An arginine, set beside another in a loop, is the landmark of this site, which also offers nonpolar patches on neighbouring strands and helices. The target is an acyl-CoA thioesterase from an Anaerolineales bacterium, possibly one domain of it, and the binder was an 86-residue minibinder.

Target sequence: MSAEYPLLTEIAFPIRSYDTDFMGVVNNVVYVRWLSDLRHELLASTVSLAELMADGLGPALTRTEVNYLRPIRLADRPVGRMWVTQLRRTSWRVAAEFRCGDQLMASAQQAGCFIDLASLRPARVPAAMATAYDAQRPE

Starting binder: GFSVDITVDGDTATNKLSNGKSATIKINNNKVELLGDKSLFKVSEDDELYDDLDDEDREVLEEFAAMTVDELIDAIESAVEEFYNN

In silico complex, binder last:
Amino acid sequence: MSAEYPLLTEIAFPIRSYDTDFMGVVNNVVYVRWLSDLRHELLASTVSLAELMADGLGPALTRTEVNYLRPIRLADRPVGRMWVTQLRRTSWRVAAEFRCGDQLMASAQQAGCFIDLASLRPARVPAAMATAYDAQRPE
Amino acid sequence: GFSVDITVDGDTATNKLSNGKSATIKINNNKVELLGDKSLFKVSEDDELYDDLDDEDREVLEEFAAMTVDELIDAIESAVEEFYNN
């Protein structure tokens, strides 16, 4: 089945007072933590993390771009969504959106690769992830 | 959980994983020294992974190869904390 958002992952993010600055606006660093949570859930939905640990493999993040379109504030109830936009032999790219209702508050893109954590050499994307992506990727 | 113990001593880093795997890696000019024609991405005769990498893979791997040792250690420790110990 082809999907517009391959491997789509969604998390509702509650806002705490210490996530905000003195004006009640969510700090930029919080978006980075939200993106990390999304990547973790996305990867865990396709592969056994225990198997990755046994193989000594890990994703390495090489690039993050965040577009802050509208401030998210303490009273907001943002939902983050992330999906894979590209998967290659060793590398991956994801896109993310943070929405309050129908309003797009921020968007992001991240890129990285998989590495052998002992040797620090590039490694193949896990087969289970590649299979799951291929089943859903746009044609 | 899972852990990675990275020790830097002069021009080497020793990475020890809690799963028993380990490696010693050369550091040159605050970057991990890699193989091939002294390039992360160049093919050796015995390394099929790097054969005919497409432009998208190569672009990301070049970003990875540009990381300093300190940036790499931070990325690995963050990844282990994010994915394996949380």

Every structure and outcome here was computed, and none was measured. Each mutant was made from the running best and compared with it. Replaced residues belong to the binder, and the partners they touch belong to the target.

## Mutant 1: E56L/D57L/I76Q

Glu56 lay against Gln86, Asp57 hydrogen-bonded along the target's Arg89–Ser91 stretch, and Ile76 packed on Ile115 and Leu120. The replacements were predicted to be strongly deleterious, leaving no reliable pose. Leucine cannot make aspartate's side-chain hydrogen bonds and glutamine suits nonpolar patches poorly, so either may have mattered.

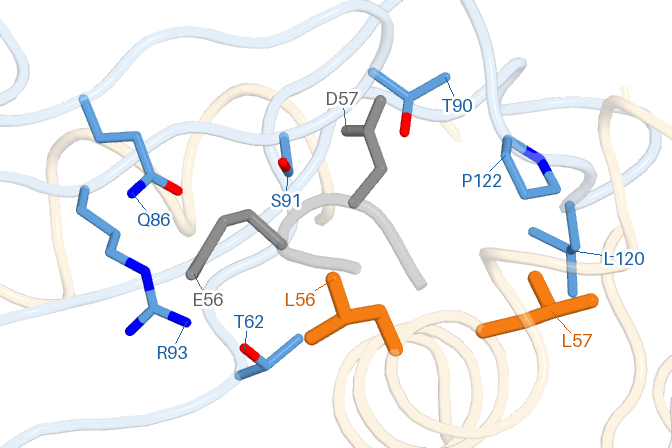
D57L and E56L overlaid on the earlier pose near Gln86, Thr90 and Ser91, with old side chains gray, new ones orange and target residues blue. Only one of the repeated predictions is pictured each time, with dashes for its possible hydrogen bonds; the text counts only contacts that most of the models share.

## Mutant 2: E56D/E82D

Glu56 touched Gln86, and Glu82 hydrogen-bonded to Ser36. Shortening both acids was predicted to be beneficial, and this became the running best. Asp82 kept its bond, while Asp56 gained a hydrogen bond to Gln86 and a salt bridge with Arg88. The shorter side chain probably placed its charge better, though neither replacement was tested alone.

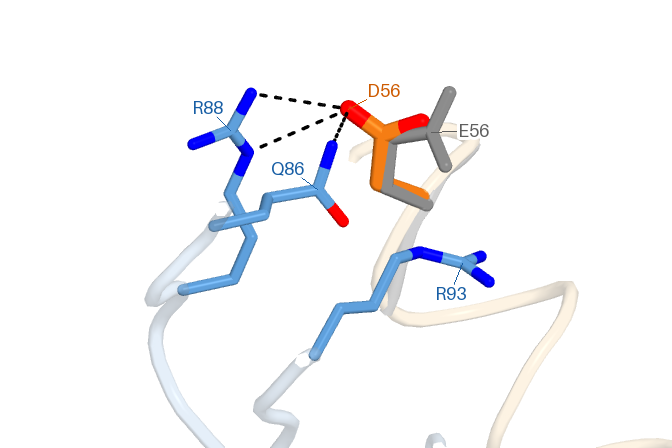
E56D with the target's Gln86, Arg88 and Arg93.

## Mutant 3: Y50L/V60Q/Y84V

Tyr50 contacted Pro122 and Val60 sat on Ser91 and Gly112. Tyr84 packed on the target's Leu49, Leu52 and Met53 and hydrogen-bonded to Leu57's backbone. The modelled interaction became much weaker, with no dependable placement. Glutamine may have been too long and polar for valine's niche, but both tyrosines were lost too.

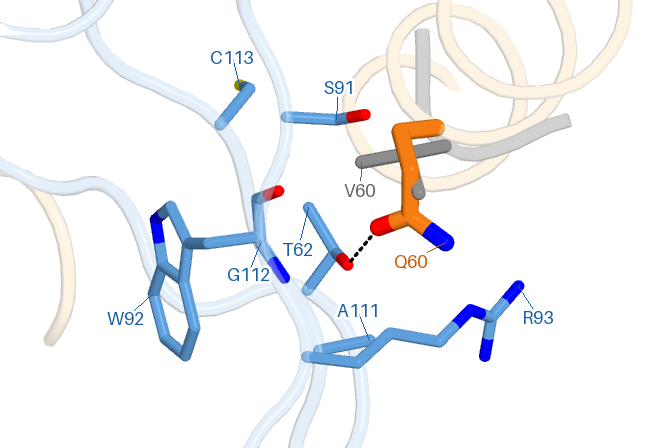
V60Q near the target's Ser91 and Gly112.

## Mutant 4: E48D/F83L

Glu48 grazed Arg89, while Phe83 rested on Arg39, His40, Leu43 and Pro59. This pair was predicted to be deleterious. Asp48 formed a salt bridge with Arg124, but Leu83 packed only on the target's Leu43 and Leu49, and the binder's Tyr50 lost its hydrogen bond to Pro122. In this setting, the losses apparently outweighed the new charge pair.

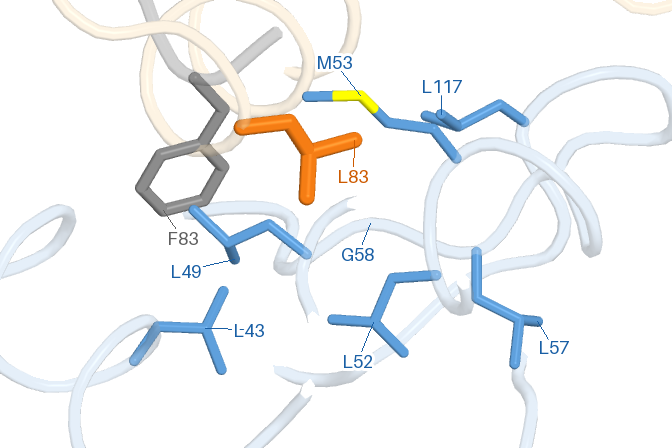
F83L near the target's Leu43, Leu49 and Leu52.

## Mutant 5: D57S/Y84N

Asp57 bonded to the Arg89–Ser91 backbone, and Tyr84 covered the patch around Met53. A much weaker modelled interaction followed, and the pose became uncertain. Serine is shorter than aspartate and uncharged, so it plausibly held the loop less well, although the second replacement clouded the cause.

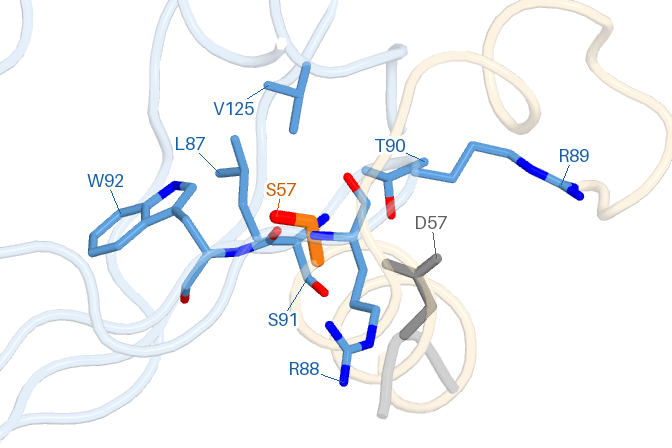
D57S superimposed on the earlier pose beside Arg89, Thr90 and Ser91.

## Mutant 6: N15V/N28K/F83L

Asn15 hydrogen-bonded to the backbone of Leu117 and Ala118, Asn28 had no steady partner, and Phe83 lay against His40 and its neighbours. The combination was predicted to be highly deleterious. No trustworthy complex emerged to show which replacement was responsible.

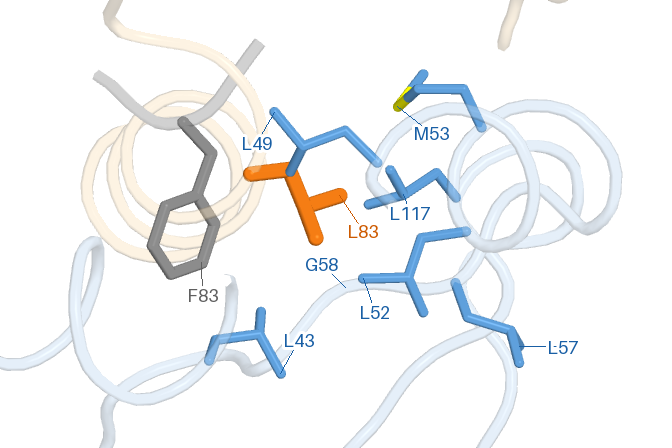
F83L with the target's Leu43, Leu49 and Met53.

## Mutant 7: N15V/E48D/Y84Q

Asn15 bonded to the Leu117–Ala118 backbone, Glu48 brushed Arg89, and Tyr84 packed around Met53. The modelled interaction weakened sharply, and the binder found no settled position. Hydrogen bonds and nonpolar packing were removed together, so their effects could not be separated.

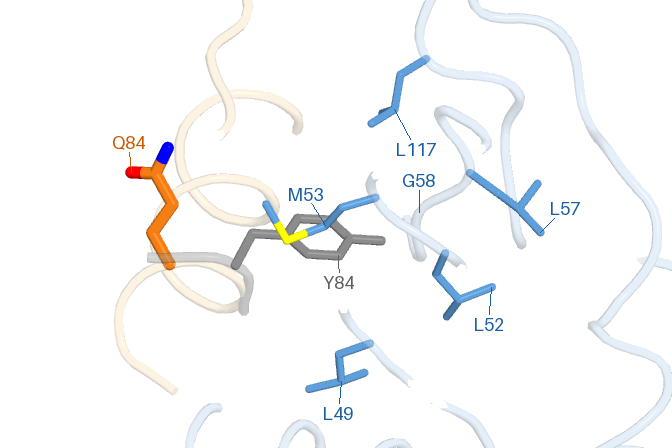
Y84Q near the target's Leu49, Leu52 and Met53.

## Mutant 8: D56H/V60Y/F64V

Asp56 paired with Arg88, Val60 sat on Ser91 and Gly112, and Phe64 covered Ala60, Thr62, Cys113, Ile115 and Pro122. These replacements were predicted to be severely deleterious, with no credible pose. Besides removing a charge, they may have crowded a small niche while underfilling a broad one.

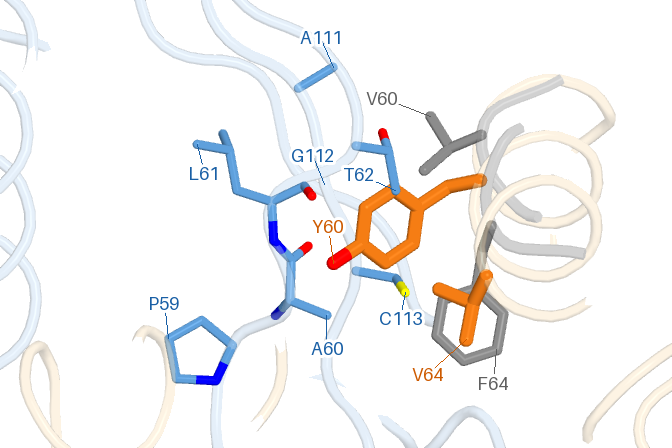
V60Y and F64V laid onto the earlier pose near Ala60, Thr62, Gly112 and Cys113.

## Mutant 9: L17I/E48S/Y50D

Leu17 packed on Leu117 and Ala118, Glu48 skimmed Arg89, and Tyr50 both packed on and hydrogen-bonded to Pro122. The modelled interaction was far weaker, and no pose was convincing. Exchanging a ring for a small charged group may have sacrificed the proline contact.

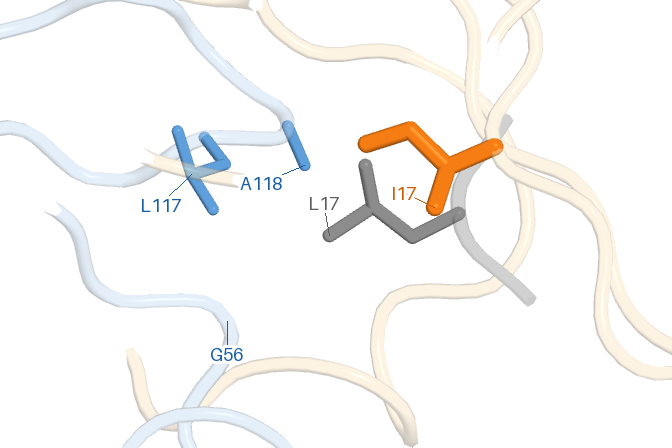
L17I overlaid on the earlier pose beside Leu117 and Ala118.

## Mutant 10: S22I/D51G/F64L

Ser22 only just reached Ala118, Asp51 bonded through its backbone to Arg89, and Phe64 spanned the surface around Cys113. The set was predicted to be strongly deleterious and gave no reliable complex. Leucine may have covered too little of that surface, and glycine could have loosened the binder's first helix.

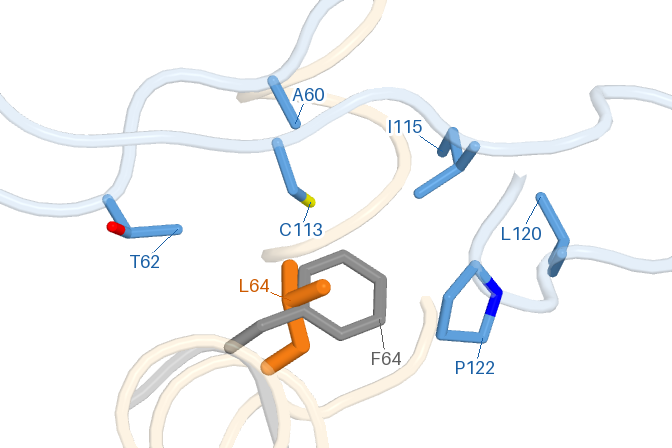
F64L among the target's Ala60, Thr62, Cys113 and Ile115.

## Mutant 11: D51W/F83L/Y84N

Asp51 made its backbone bond to Arg89, Phe83 lay near His40, and Tyr84 occupied the Leu52–Met53 patch. The modelled interaction became much stronger, making this the running best.

Leu83 moved onto the target's Leu52 and Met53, Asn84 made only glancing contacts, and Trp51 had no steady partner. The binder's Asp52 gained a salt bridge with Arg89, although its Leu49 and Tyr50 lost hydrogen bonds. F83L and Y84N had each appeared in losing mutants, so they may have cooperated here, with leucine taking the patch that tyrosine vacated. Tryptophan's contribution remained unclear.

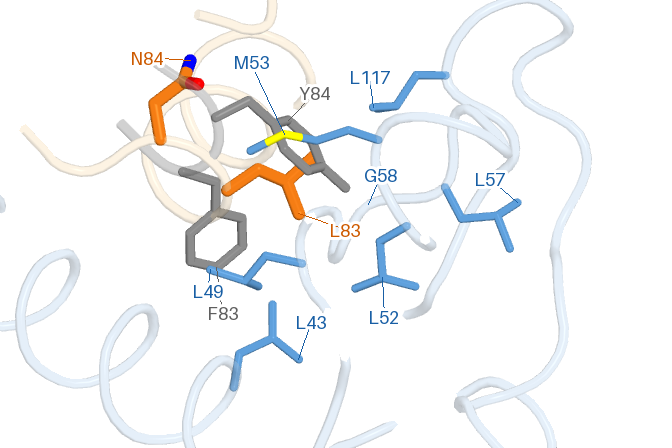
F83L and Y84N near the target's Leu49, Leu52 and Met53.

## Mutant 12: L17R/D54K

Leu17 rested on Leu117 and Ala118, and Asp54 formed a salt bridge with Arg88. Introducing positive charges was predicted to be highly deleterious, and the placement became unreliable. Lysine probably repelled Arg88, while arginine was a poor match for a nonpolar contact.

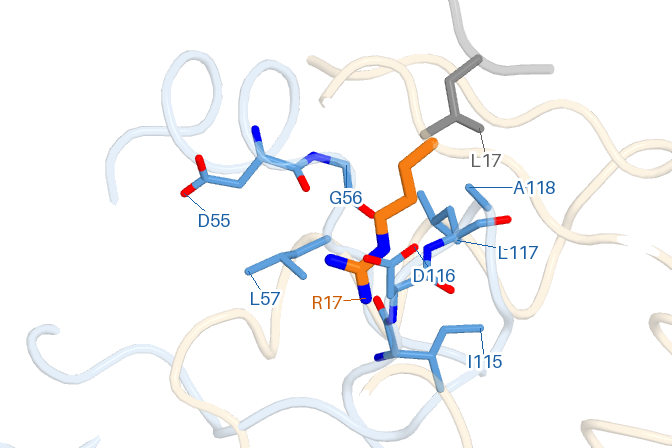
L17R superimposed on the earlier pose near Asp116, Leu117 and Ala118.

## Mutant 13: F2L/K42R

Phe2 packed on Met53 and Leu117, whereas Lys42 had no lasting partner. The pair was predicted to be neutral, so the running best stayed. Leu2 kept only Met53, and Arg42 found no steady contact. The ring's reach to Leu117 therefore seemed dispensable.

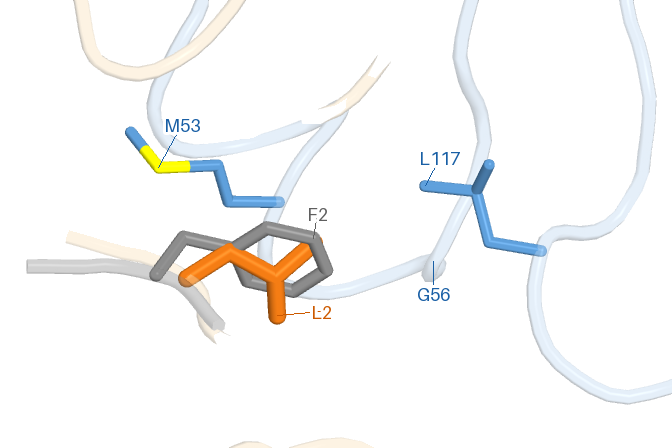
F2L beside the target's Met53 and Leu117.

## Mutant 14: K21L/D57S/A79G

Lys21 bonded to Asp55's backbone and paired with Asp116, Asp57 held the Arg89 loop, and Ala79 touched Gly58 and Pro59. Here the modelled interaction grew much weaker, without a dependable pose. Losing charged contacts at separate places may have compounded the cost of a helix-loosening glycine.

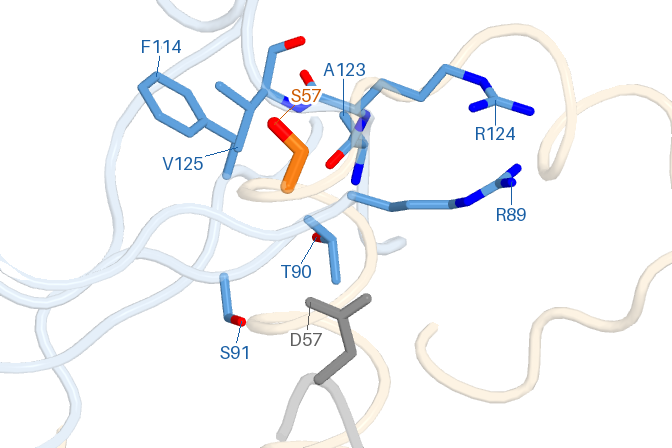
D57S laid onto the earlier pose near Arg89, Thr90 and Ser91.

## Mutant 15: L34I/D52R/E59Y

Leu34 packed on Leu120, while Asp52 and Glu59 formed salt bridges with Arg89 and Arg93, respectively. The result was predicted to be severely deleterious, and the binder could not be placed with confidence. Removing both acids, and setting an arginine against Arg89, likely spoiled the charge match.

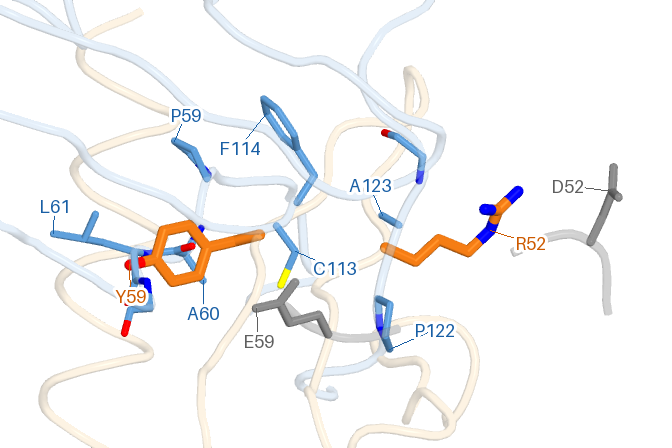
D52R and E59Y overlaid on the earlier pose, with Thr62, Cys113 and Arg124 drawn.

## Mutant 16: F2M/N15L/D56L

Phe2 touched Met53 and Leu117, Asn15 bonded to the Leu117–Ala118 backbone, and Asp56 engaged Gln86 and Arg88. The modelled interaction weakened greatly, leaving the pose unresolved. Loss of the acid was a plausible cause, since every mutant lacking one at position 56 fared badly, though always with other replacements.

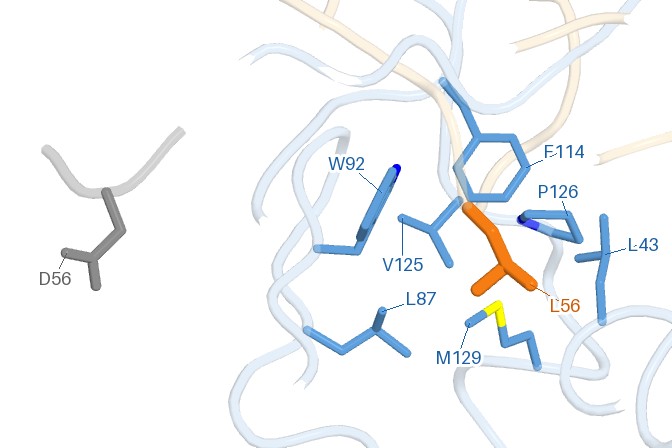
D56L superimposed on the earlier pose, with Leu87, Trp92 and Phe114 drawn.

## Mutant 17: D52N/D57S/D82Q

Asp52 paired with Arg89, Asp57 bonded along the same loop, and Asp82 engaged Ser36 and Arg39. Removing these charges was predicted to be deleterious, although a pose survived. Asn52 merely brushed Arg89, Ser57 hydrogen-bonded only to Thr90, and Gln82 bonded to Ser36 and His40 but lost the Arg39 salt bridge. The binder's Asp54 also lost its bridge to Arg88. Neutral polar groups apparently substituted only partly for acids.

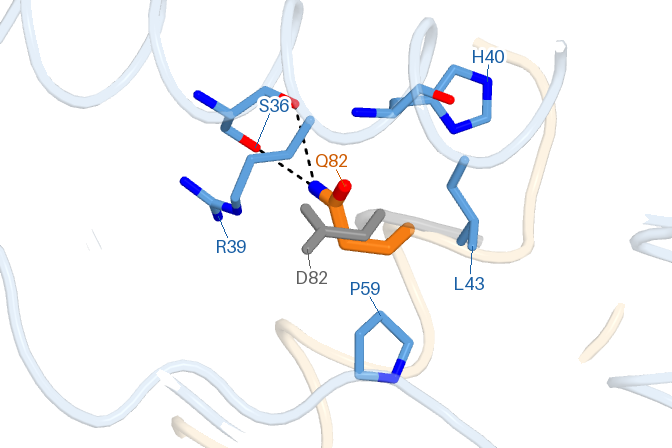
D82Q with the target's Ser36, Arg39 and His40.

## Mutant 18: N15V/I25L/L83I

Asn15 hydrogen-bonded to Leu117 and Ala118, Ile25 packed on Ser119 and Leu120, and Leu83 lay on Leu52 and Met53. These replacements were predicted to be beneficial and were carried forward. Val15 touched only Ala118, Leu25 only Leu120, and Ile83 kept leucine's partners, while the binder's Leu53 gained contact with Thr90. The contacts did not readily explain the gain, but the asparagine's hydrogen bonds were evidently optional here.

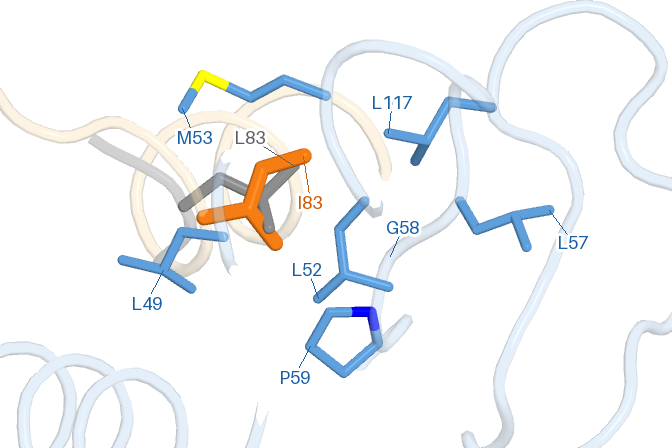
L83I beside the target's Leu52, Met53 and Pro59.

## Mutant 19: E48D/W51D/N84Q

Glu48 grazed Arg124, Trp51 had no steady partner, and Asn84 bonded through its backbone to His40. The modelled interaction turned far weaker, with no trustworthy pose. Such sparse contacts could not explain this, and an effect on the binder's own shape was possible.

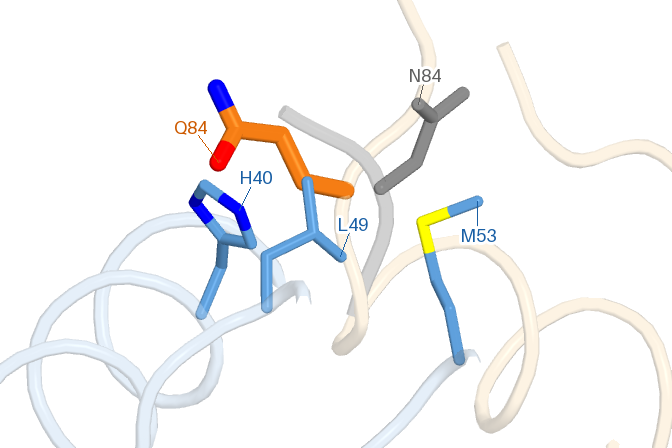
N84Q near the target's His40, Leu49 and Met53.

## What the target wants

Mutant 18 was the overall best, with a confidently modelled interface and a much stronger predicted interaction than the start. It carried N15V/I25L/D51W/E56D/E82D/F83I/Y84N.

Final binder: GFSVDITVDGDTATVKLSNGKSATLKINNNKVELLGDKSLFKVSEDDELYWDLDDDDREVLEEFAAMTVDELIDAIESAVEDINNN

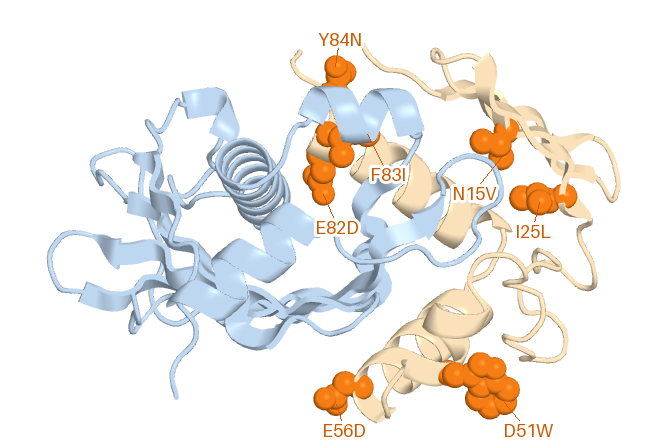
The final complex, with the target pale blue, the binder pale orange and side chains that differ from the start as orange spheres.

The predictions favored acids facing the target's arginines: binder Asp52 at Arg89 and Arg124, Asp54 and Asp56 at Arg88, Glu59 at Arg93, and Asp82 at Arg39. They also favored Asp57 for hydrogen bonding along the target's Arg89–Ser91 stretch.

For packing, the preferred binder had a compact Val60 over Gly112, an aromatic Phe64 across Cys113 and Ile115, and nonpolar residues at 15, 17, 25 and 76 against the target's Leu117–Leu120 loop. An aliphatic residue at 83 suited the target's Leu52 and Met53 when accompanied by Asn84 and Trp51.

The predictions argued against neutralizing or reversing the acids, enlarging binder position 60, or shrinking position 64. Because replacements always came in groups, these preferences were better supported as combinations than as rules for single residues.